The target was an excisionase-family DNA binding domain from Bacillota.

Target sequence: MNEDLLKELNDNIKELTGIIKKISQEVFTAKEAAEYLRIGYDTILRLTRIGQIEYVANGNNYVYKKEFLDKWLDKNRKGDIR

Starting minibinder sequence: SEEERRKERALFRIHRDPHRLAREVARIERKSIRTVEAAAAGDSDGYRERLARLLRKTKRIKAQLEALAAELKALNQ

Predicted complex (target, then binder):
Amino acid sequence: MNEDLLKELNDNIKELTGIIKKISQEVFTAKEAAEYLRIGYDTILRLTRIGQIEYVANGNNYVYKKEFLDKWLDKNRKGDIR
Amino acid sequence: SEEERRKERALFRIHRDPHRLAREVARIERKSIRTVEAAAAGDSDGYRERLARLLRKTKRIKAQLEALAAELKALNQ
């Protein structure tokens, strides 16, 4: 009886951790986005300010959809980087 | 536009809420461990009730995560 309850609780904890990880890989902070793009934190902030990377802001907090970062990578991989 | 604002708010929740919910899950895990350790040490008062409360919290968190995942799927359509 109590073993079933504990097992269900532990199973749910594992499931929730996996779901959280999956959702978190689709939306990034500026620090996470810098790591994803393999560039400096100050660099992504500069690129964001000059309109080179799409973002969503709420006050001082910037977030990036994975597709925004992938678009920037694709644009810059296609070779007009000087 | 009102639709763009709704999408922006949803995206911010999709970023913010998983971090808050991860902290809640970590607290639930710590409380579960302490509950089991107390019982192993001879203090099993309220053991079943404590685990049941933690389990109910995980179900509420799951519902919130499923709602966030559905919002993310809709934004990517």
């Amino acid at each position: 009886m109590n073993e079933d309850l504990l097992k269900e609780l532990n199973d749910n904890i594992k499931e929730l951790t996996g779901i959280i990880k999956k959702i978190s890989q689709e939306v990034f902070t500026a620090k996470e986005a810098a790591e994803y793009l393999r560039i400096g934190y100050d660099t992504i902030l500069r690129l964001t300010r000059i309109g080179q990377i799409e973002y969503v802001a709420n006050g001082n907090n910037y977030v990036y959809k994975k597709e925004f970062l992938d678009k920037w990578l694709d644009k810059n991989r296609k070779g007009d980087i000087r | 536009s009102e639709e763009e604002r709704r999408k922006e708010r949803a995206l911010f929740r999709i970023h913010r809420d998983p971090h808050r919910l991860a902290r809640e899950v970590a607290r639930i895990e710590r409380k579960s461990i302490r509950t089991v350790e107390a019982a192993a040490a001879g203090d099993s008062d309220g053991y079943r009730e404590r685990l049941a409360r933690l389990l109910r919290k995980t179900k509420r968190i799951k519902a919130q995560l499923e709602a966030l995942a559905a919002e993310l799927k809709a934004l990517n359509q």

All structures and binding effects described here were predicted by computation, and none was measured at the bench.

When p.Ala22Arg and p.Lys59Arg were introduced into the binder, predicted binding stayed about the same. In the binder's first helix, Arg22 kept alanine's contact with target Ile20 and added a hydrogen bond to target Ser24. In the second helix, Arg59 preserved the salt bridge to target Glu8. The extra bond brought no evident advantage, and the starting design remained the parent, the best design so far.

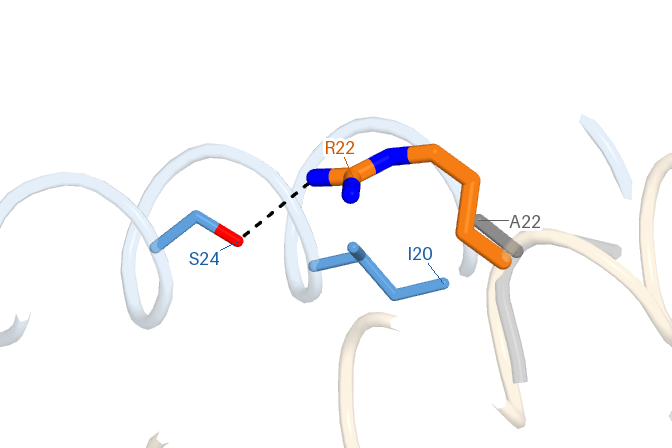
The p.Ala22Arg edit beside target Ile20 and Ser24, with the old side chain in gray, the new one in orange and target residues in blue. These views use one predicted model apiece and draw its polar contacts as dashes; only those that persist from model to model count as bonds in the text.

For the candidate carrying p.Arg48Ala, modelled association was on par with the parent. Arg48, in the second helix, had only grazed target Met1, Asn2 and Leu5, and alanine still brushed the latter two. The long, charged side chain apparently contributed little, and the edit was not kept.

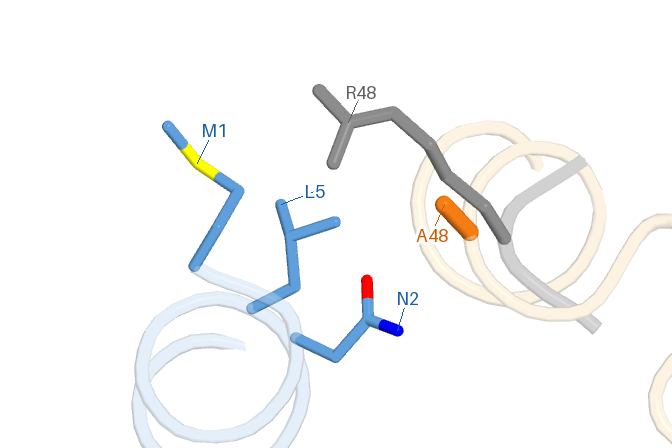
The p.Arg48Ala edit with target Met1, Asn2 and Leu5.

The candidate combining p.Phe12Ile and p.Leu75Val showed a gain in predicted affinity. In the first helix, Phe12 had rested against target Asn58 and Asn61, whereas isoleucine met the strand residues Val56 and Asn58. Elsewhere, binder Leu11 left target Val56, and binder His19 gained a hydrogen bond to target Glu32. Position 75 only skimmed target Lys65 with either side chain. A branched aliphatic residue may suit the strand better than a ring, but neither edit was tested alone. Both were carried forward.

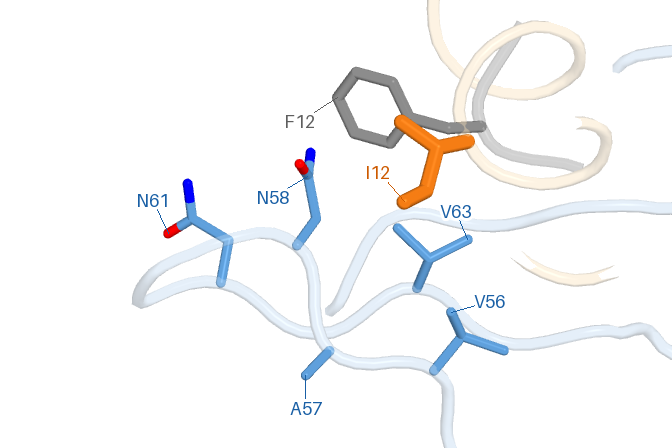
The p.Phe12Ile edit with target Val56, Ala57, Asn58, Asn61 and Val63.

The p.Ile61Val form of the new parent was predicted to grip the target just as tightly. Valine, shorter by one carbon, still reached from the second helix to target Leu16, which suggested that this hydrophobic contact tolerated a little trimming. The parent kept isoleucine.

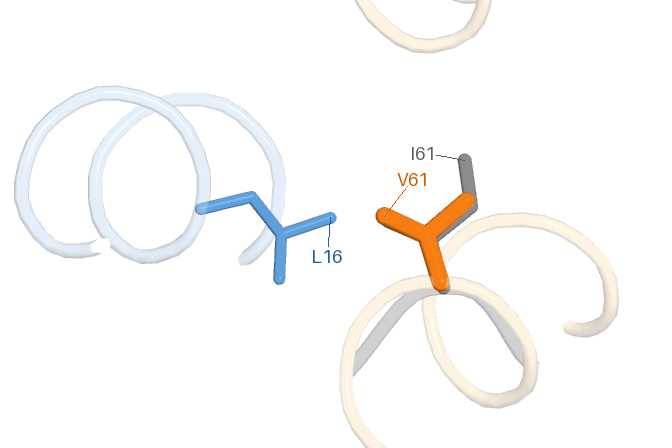
The p.Ile61Val edit with target Leu16.

As a variant of the parent, p.Glu29Gln was computed to be an equally effective binder. Both side chains lay against target Ile13 from the first helix, and binder Arg48 picked up a contact with target Met1. The charge at position 29 seemed unimportant, and the edit was set aside.

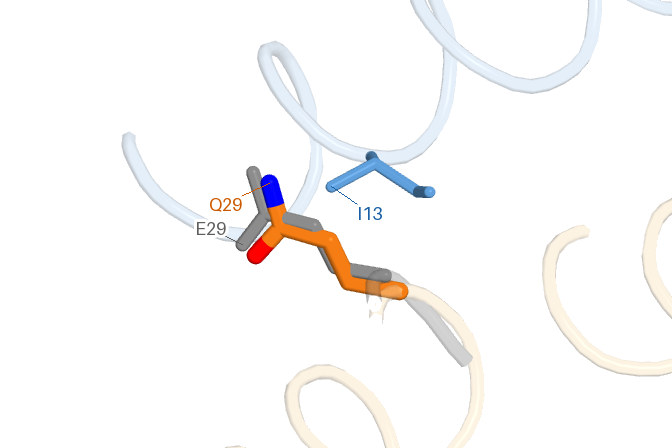
The p.Glu29Gln edit with target Ile13.

Introducing p.Asn76Tyr weakened predicted binding. Near the end of the second helix, Asn76 had formed a hydrogen bond with target Lys65. Tyrosine instead leaned against that lysine and bonded to the backbone of target Glu26. A compact amide may have been a better partner for the lysine than a bulky ring, and asparagine was retained.

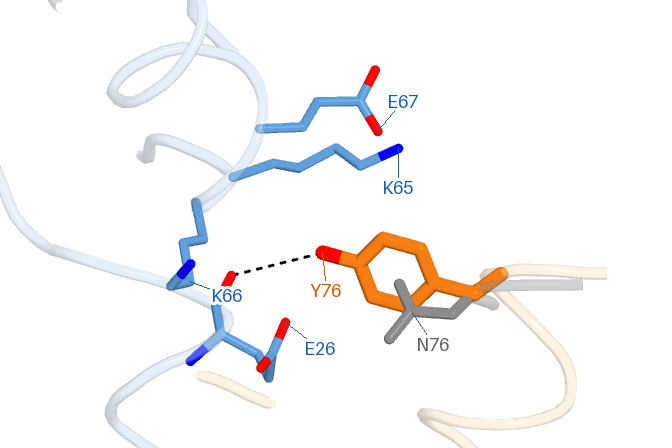
The p.Asn76Tyr edit with target Glu26, Lys65, Lys66 and Glu67.

With p.Lys62Arg, computed association matched that of the parent. Arginine maintained the second helix's salt bridge to target Glu15 and its packing against target Leu16. Either residue offers a positive tip on a hydrocarbon stem, which plausibly explained the tie. Lysine stayed.

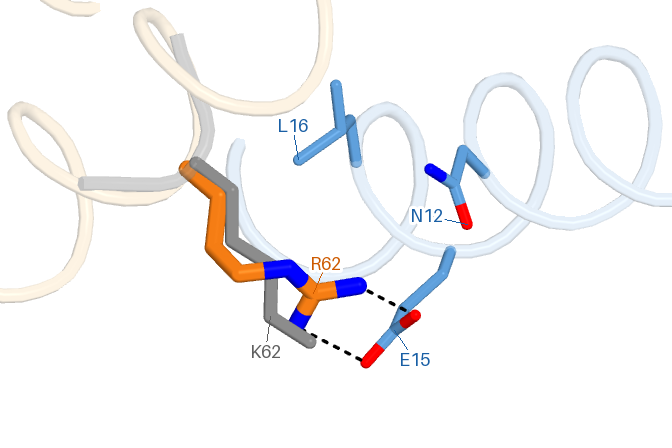
The p.Lys62Arg edit with target Asn12, Glu15 and Leu16.

Candidate p.Leu65Glu showed a loss in predicted affinity. Leu65, in the second helix, had nestled among target Leu16, Ile19 and Ile20, and glutamate met the same residues. The likely cost lay in drawing a carboxylate out of water onto a nonpolar patch with no countercharge. A new contact between binder Leu21 and target Ile20 did not make up the loss, and the edit was discarded.

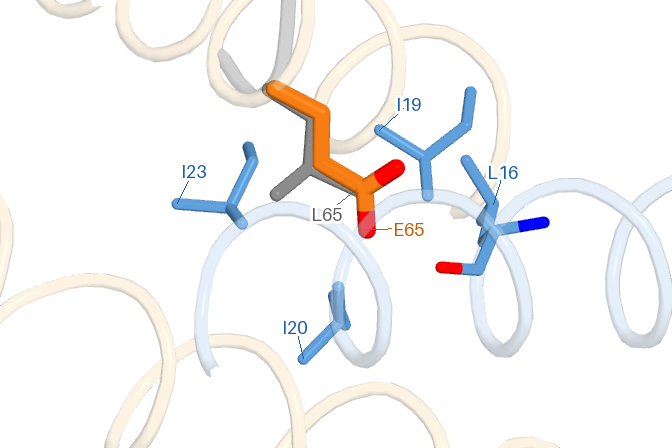
The p.Leu65Glu edit with target Leu16, Ile19, Ile20 and Ile23.

The form bearing p.His19Asn and p.Ile61Phe was expected to hold the target less tightly. Asn19 lost histidine's hydrogen bond to target Glu32 and found no lasting partner, while Phe61 stayed against target Leu16. Binder Ala69 gained contact with target Ile23, but binder Glu66 came near the like-charged target Glu15. The lost bond, the larger ring or the repulsion could each have contributed, and neither edit was kept.

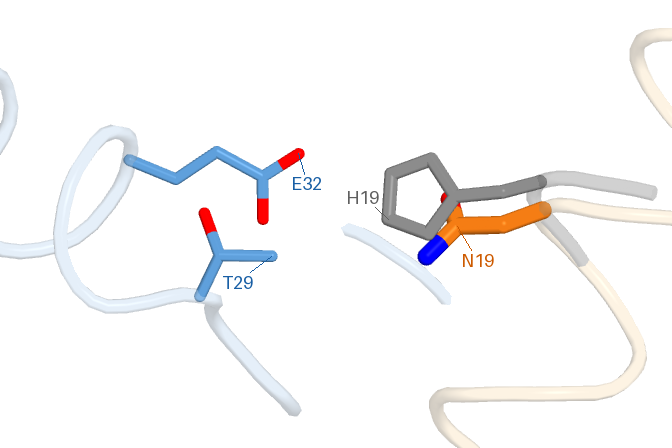
The p.His19Asn edit with target Thr29 and Glu32.

Relative to the parent, p.His15Asn was a stronger binder in the model. His15, in the first helix, had touched target Val27 and Val63. Asparagine preserved those contacts and added a hydrogen bond to the backbone of Val27, in a target loop. Either that bond or the easier fit of a smaller side chain could have been responsible. This candidate became the parent.

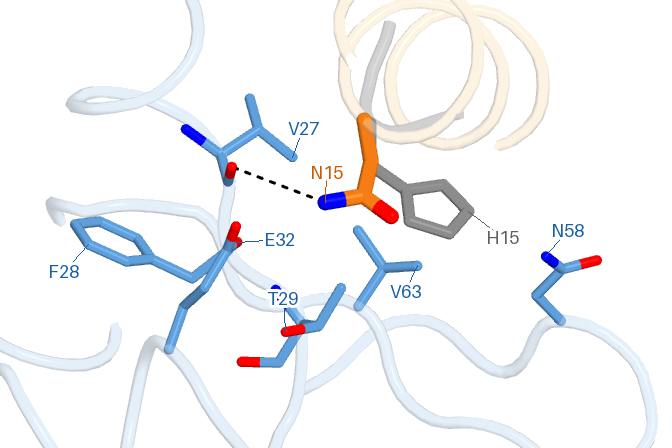
The p.His15Asn edit with target Val27, Phe28, Thr29 and Val63 among its surroundings.

When p.Lys59Tyr was introduced, predicted binding held roughly steady. The salt bridge to target Glu8 gave way to a hydrogen bond and packing with the same glutamate, so an ion pair did not appear essential there. The parent was unchanged.

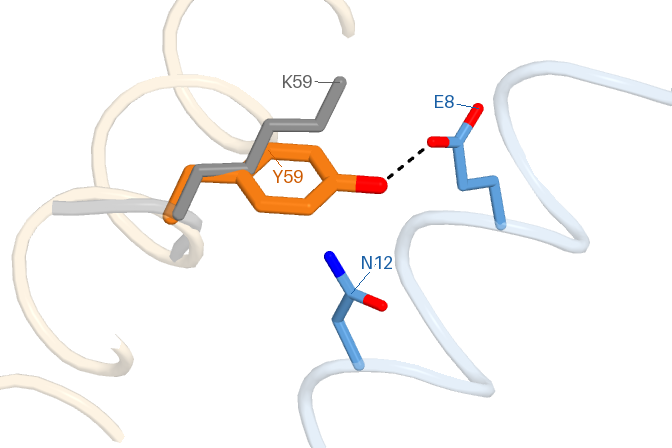
The p.Lys59Tyr edit with target Glu8 and Asn12.

For the binder carrying both p.Lys59Tyr and p.Lys62Arg, modelled association was level with the parent. Tyr59 replaced the salt bridge to target Glu8 with a hydrogen bond. Arg62 kept target Glu15 and Leu16 as partners and added a hydrogen bond to target Asn12. Such polar bonds compete with water, perhaps explaining the lack of benefit. The pair was not adopted.

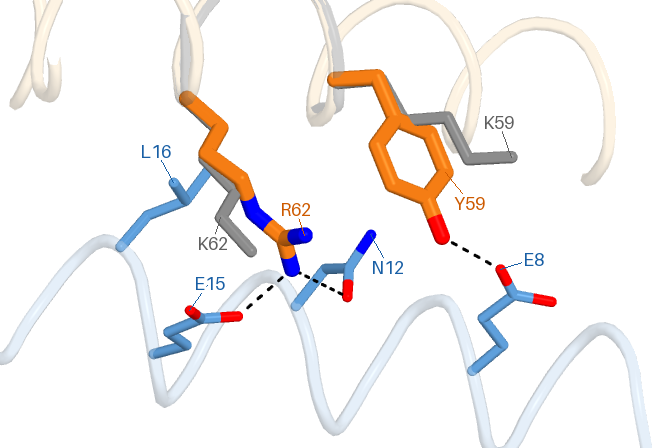
The p.Lys59Tyr and p.Lys62Arg edits with target Glu8, Asn12, Glu15 and Leu16.

The candidate with p.Glu29His and p.Ala69Val showed essentially no change in computed affinity. His29 lay on target Ile13 as glutamate had, and Val69, in the second helix, made fuller contact with target Ile23 than alanine. Binder Asn15 lost its bond to the target backbone. These changes were either minor or offsetting, and the parent stood.

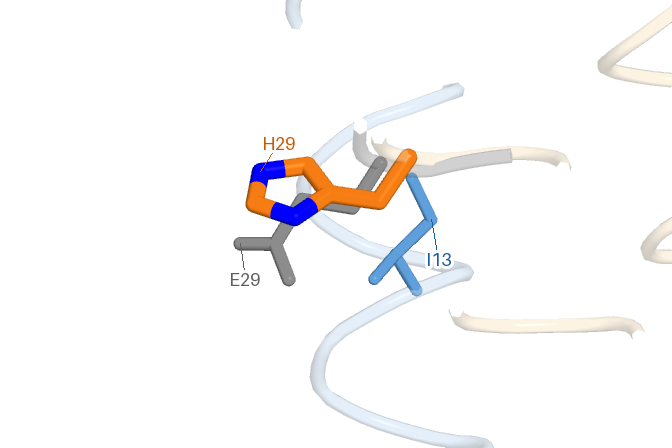
The p.Glu29His edit with target Ile13.

The form with p.Asn15Ala and p.Ala22Lys was predicted to grip about as tightly as the parent. Ala15 kept contact with target Val63 but gave up both the packing and the hydrogen bond at target Val27, while Lys22 remained on target Ile20. Unless lysine concealed a loss, small size at position 15 probably mattered more than the bond. Neither edit was carried forward.

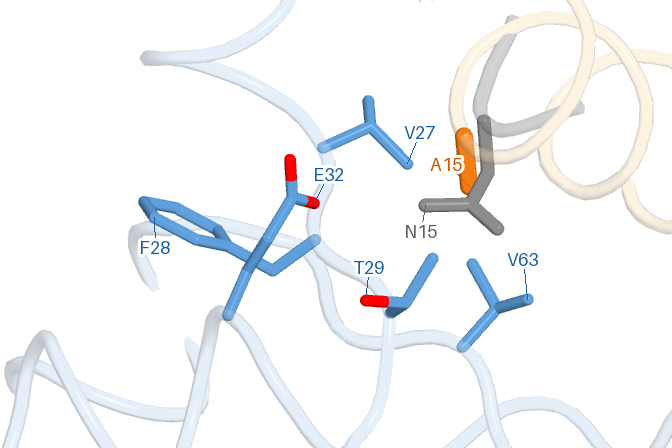
The p.Asn15Ala edit with target Val27, Phe28, Thr29, Glu32 and Val63.

A variant pairing p.Asn15Ala with p.Pro18Leu was modelled as an equally effective binder. Ala15 again retained only target Val63. In the first helix, Pro18 had lightly brushed target Ile20, Ile23 and Ser24, and leucine pressed against them all. Binder His19, Val25 and Ala69 also gained contacts, but binder Leu11 and Ile14 parted from target Val27. Packing seemed to have shifted without net benefit, and the pair was dropped.

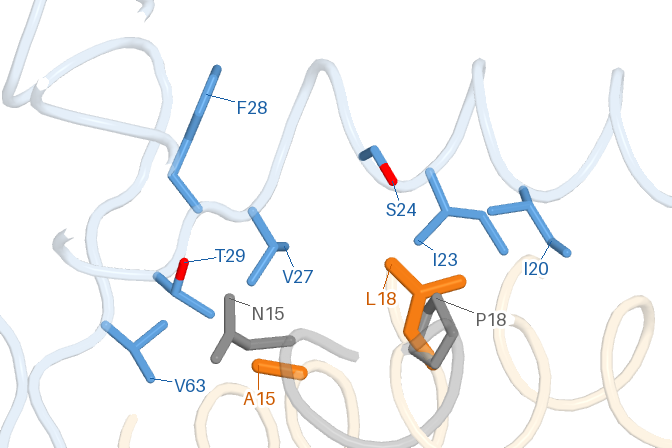
The p.Asn15Ala and p.Pro18Leu edits with target residues including Ile20, Ile23, Ser24, Val27 and Val63.

Introducing p.Glu29His by itself left predicted binding about the same. Histidine rested on target Ile13, as glutamate and glutamine had, consistent with a contact that cared little about the polar end of the side chain. The parent kept glutamate.

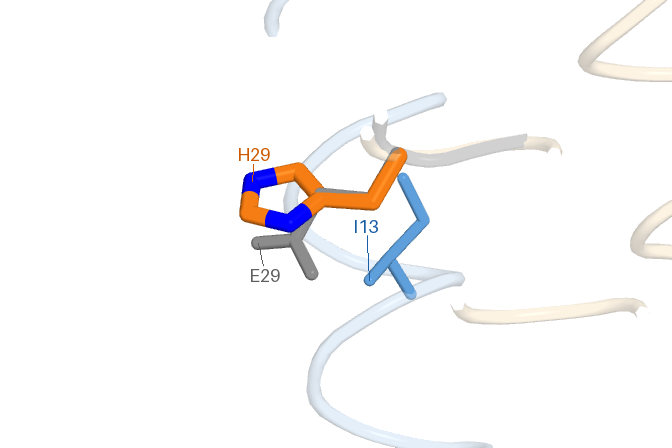
The p.Glu29His edit beside target Ile13.

For the candidate carrying p.Glu66Leu, computed association was comparable to the parent's. Glu66, in the second helix, had no persistent partner on the target, and leucine only just reached target Ile19. The position was probably too peripheral to reward a hydrophobic residue, and the edit was left out.

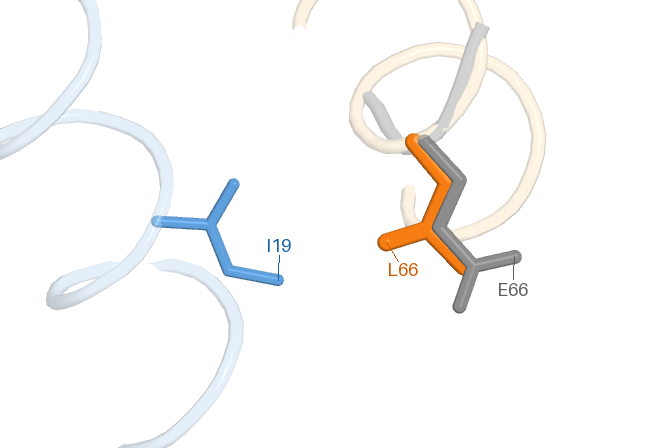
The p.Glu66Leu edit with target Ile19.

The candidate combining p.Pro18Ser and p.Glu29His gained predicted affinity. Ser18 settled against target Ile23, which proline had merely grazed in the parent, and His29 stayed on target Ile13. Binder Val25 and Ala69 gained packing against target Ile20 and Ile23, respectively. Against this, target Val27 lost its contacts with binder Leu11 and Ile14 and its hydrogen bond with binder Asn15, and binder Glu66 approached target Glu15.

Because p.Glu29His alone had been neutral in the same parent, the result pointed to serine, though cooperation between the edits remained possible. Proline strains a helix, but leucine at this position, alongside p.Asn15Ala, had produced similar contact shifts without a gain. Relief of strain may therefore have paid off only with a small replacement, although the contacts did not settle this. Both edits were kept.

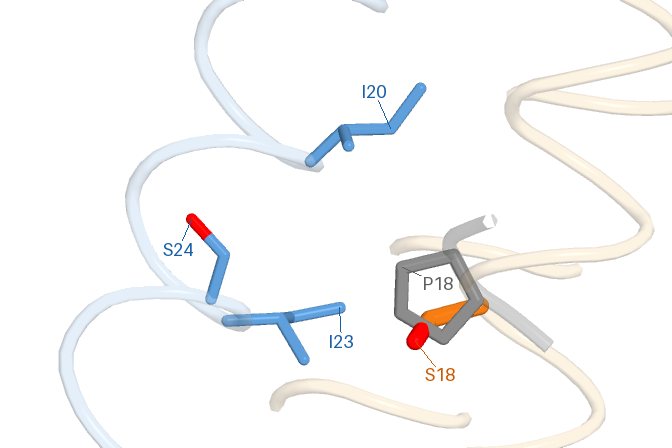
The p.Pro18Ser edit with target Ile20, Ile23 and Ser24.

The form bearing p.Thr58Leu and p.Lys59Asn was expected to hold the target as tightly as this parent. In the second helix, Leu58 exchanged threonine's hydrogen bond to target Asn12 for packing against target Leu9 and Ile13, while still touching target Leu16. Asn59 lost the salt bridge to target Glu8 and scarcely reached target Asn12. Binder Val25, Ile28 and Leu65 also gave up some packing, so gains and losses may have cancelled. The edits were not retained.

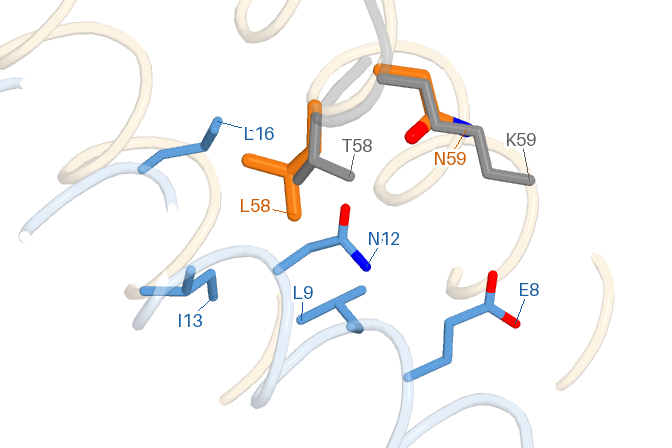
The p.Thr58Leu and p.Lys59Asn edits with target Glu8, Leu9, Asn12, Ile13 and Leu16.

The best design overall carried p.Phe12Ile, p.His15Asn, p.Pro18Ser, p.Glu29His and p.Leu75Val. It was predicted to bind far better than the starting design, and its interface was modelled with confidence.

Final sequence: SEEERRKERALIRINRDSHRLAREVARIHRKSIRTVEAAAAGDSDGYRERLARLLRKTKRIKAQLEALAAELKAVNQ

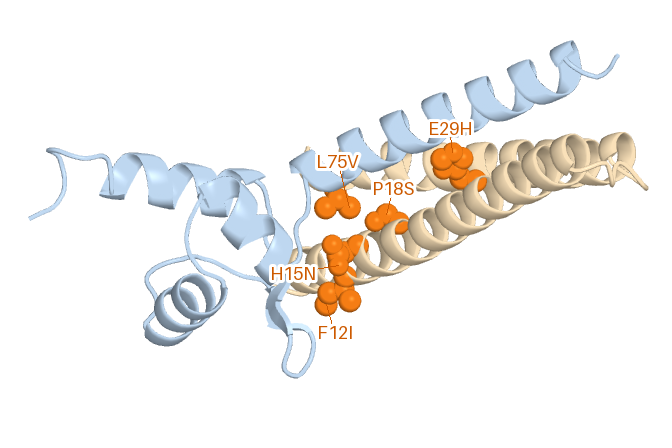
The whole final complex, with the target in pale blue, the binder in pale orange and side chains that differ from the start as orange spheres.

The predictions favored a binder whose two helices covered the target's hydrophobic helical face, from Leu5 and Leu6 through Leu9, Ile13 and Leu16 to Ile19, Ile20 and Ile23. Binder Ala22, Val25, Ile28, Val36, Leu51, Leu54, Leu55, Ile61, Leu65, Ala69 and Leu72 supplied that nonpolar cover, although most were never varied. Alongside it, binder Lys59, Thr58 and Lys62 paired with target Glu8, Asn12 and Glu15, respectively. The alternatives tried at those binder positions brought no predicted gain, and positions 22, 29, 48 and 66 also appeared permissive.

The predicted improvements centered on the early part of the binder's first helix. Favored designs had a branched aliphatic residue at position 12 against target Val56 and Asn58, a small residue at 15 beside target Val27 and Val63, and serine at 18 against target Ile23, with His19 bonded to target Glu32. The predictions argued against a negative charge at binder position 65, tyrosine at 76, and the combination of asparagine at 19 with phenylalanine at 61. On the whole, they favored compact side chains matched to the local surface over added bulk or extra hydrogen bonds.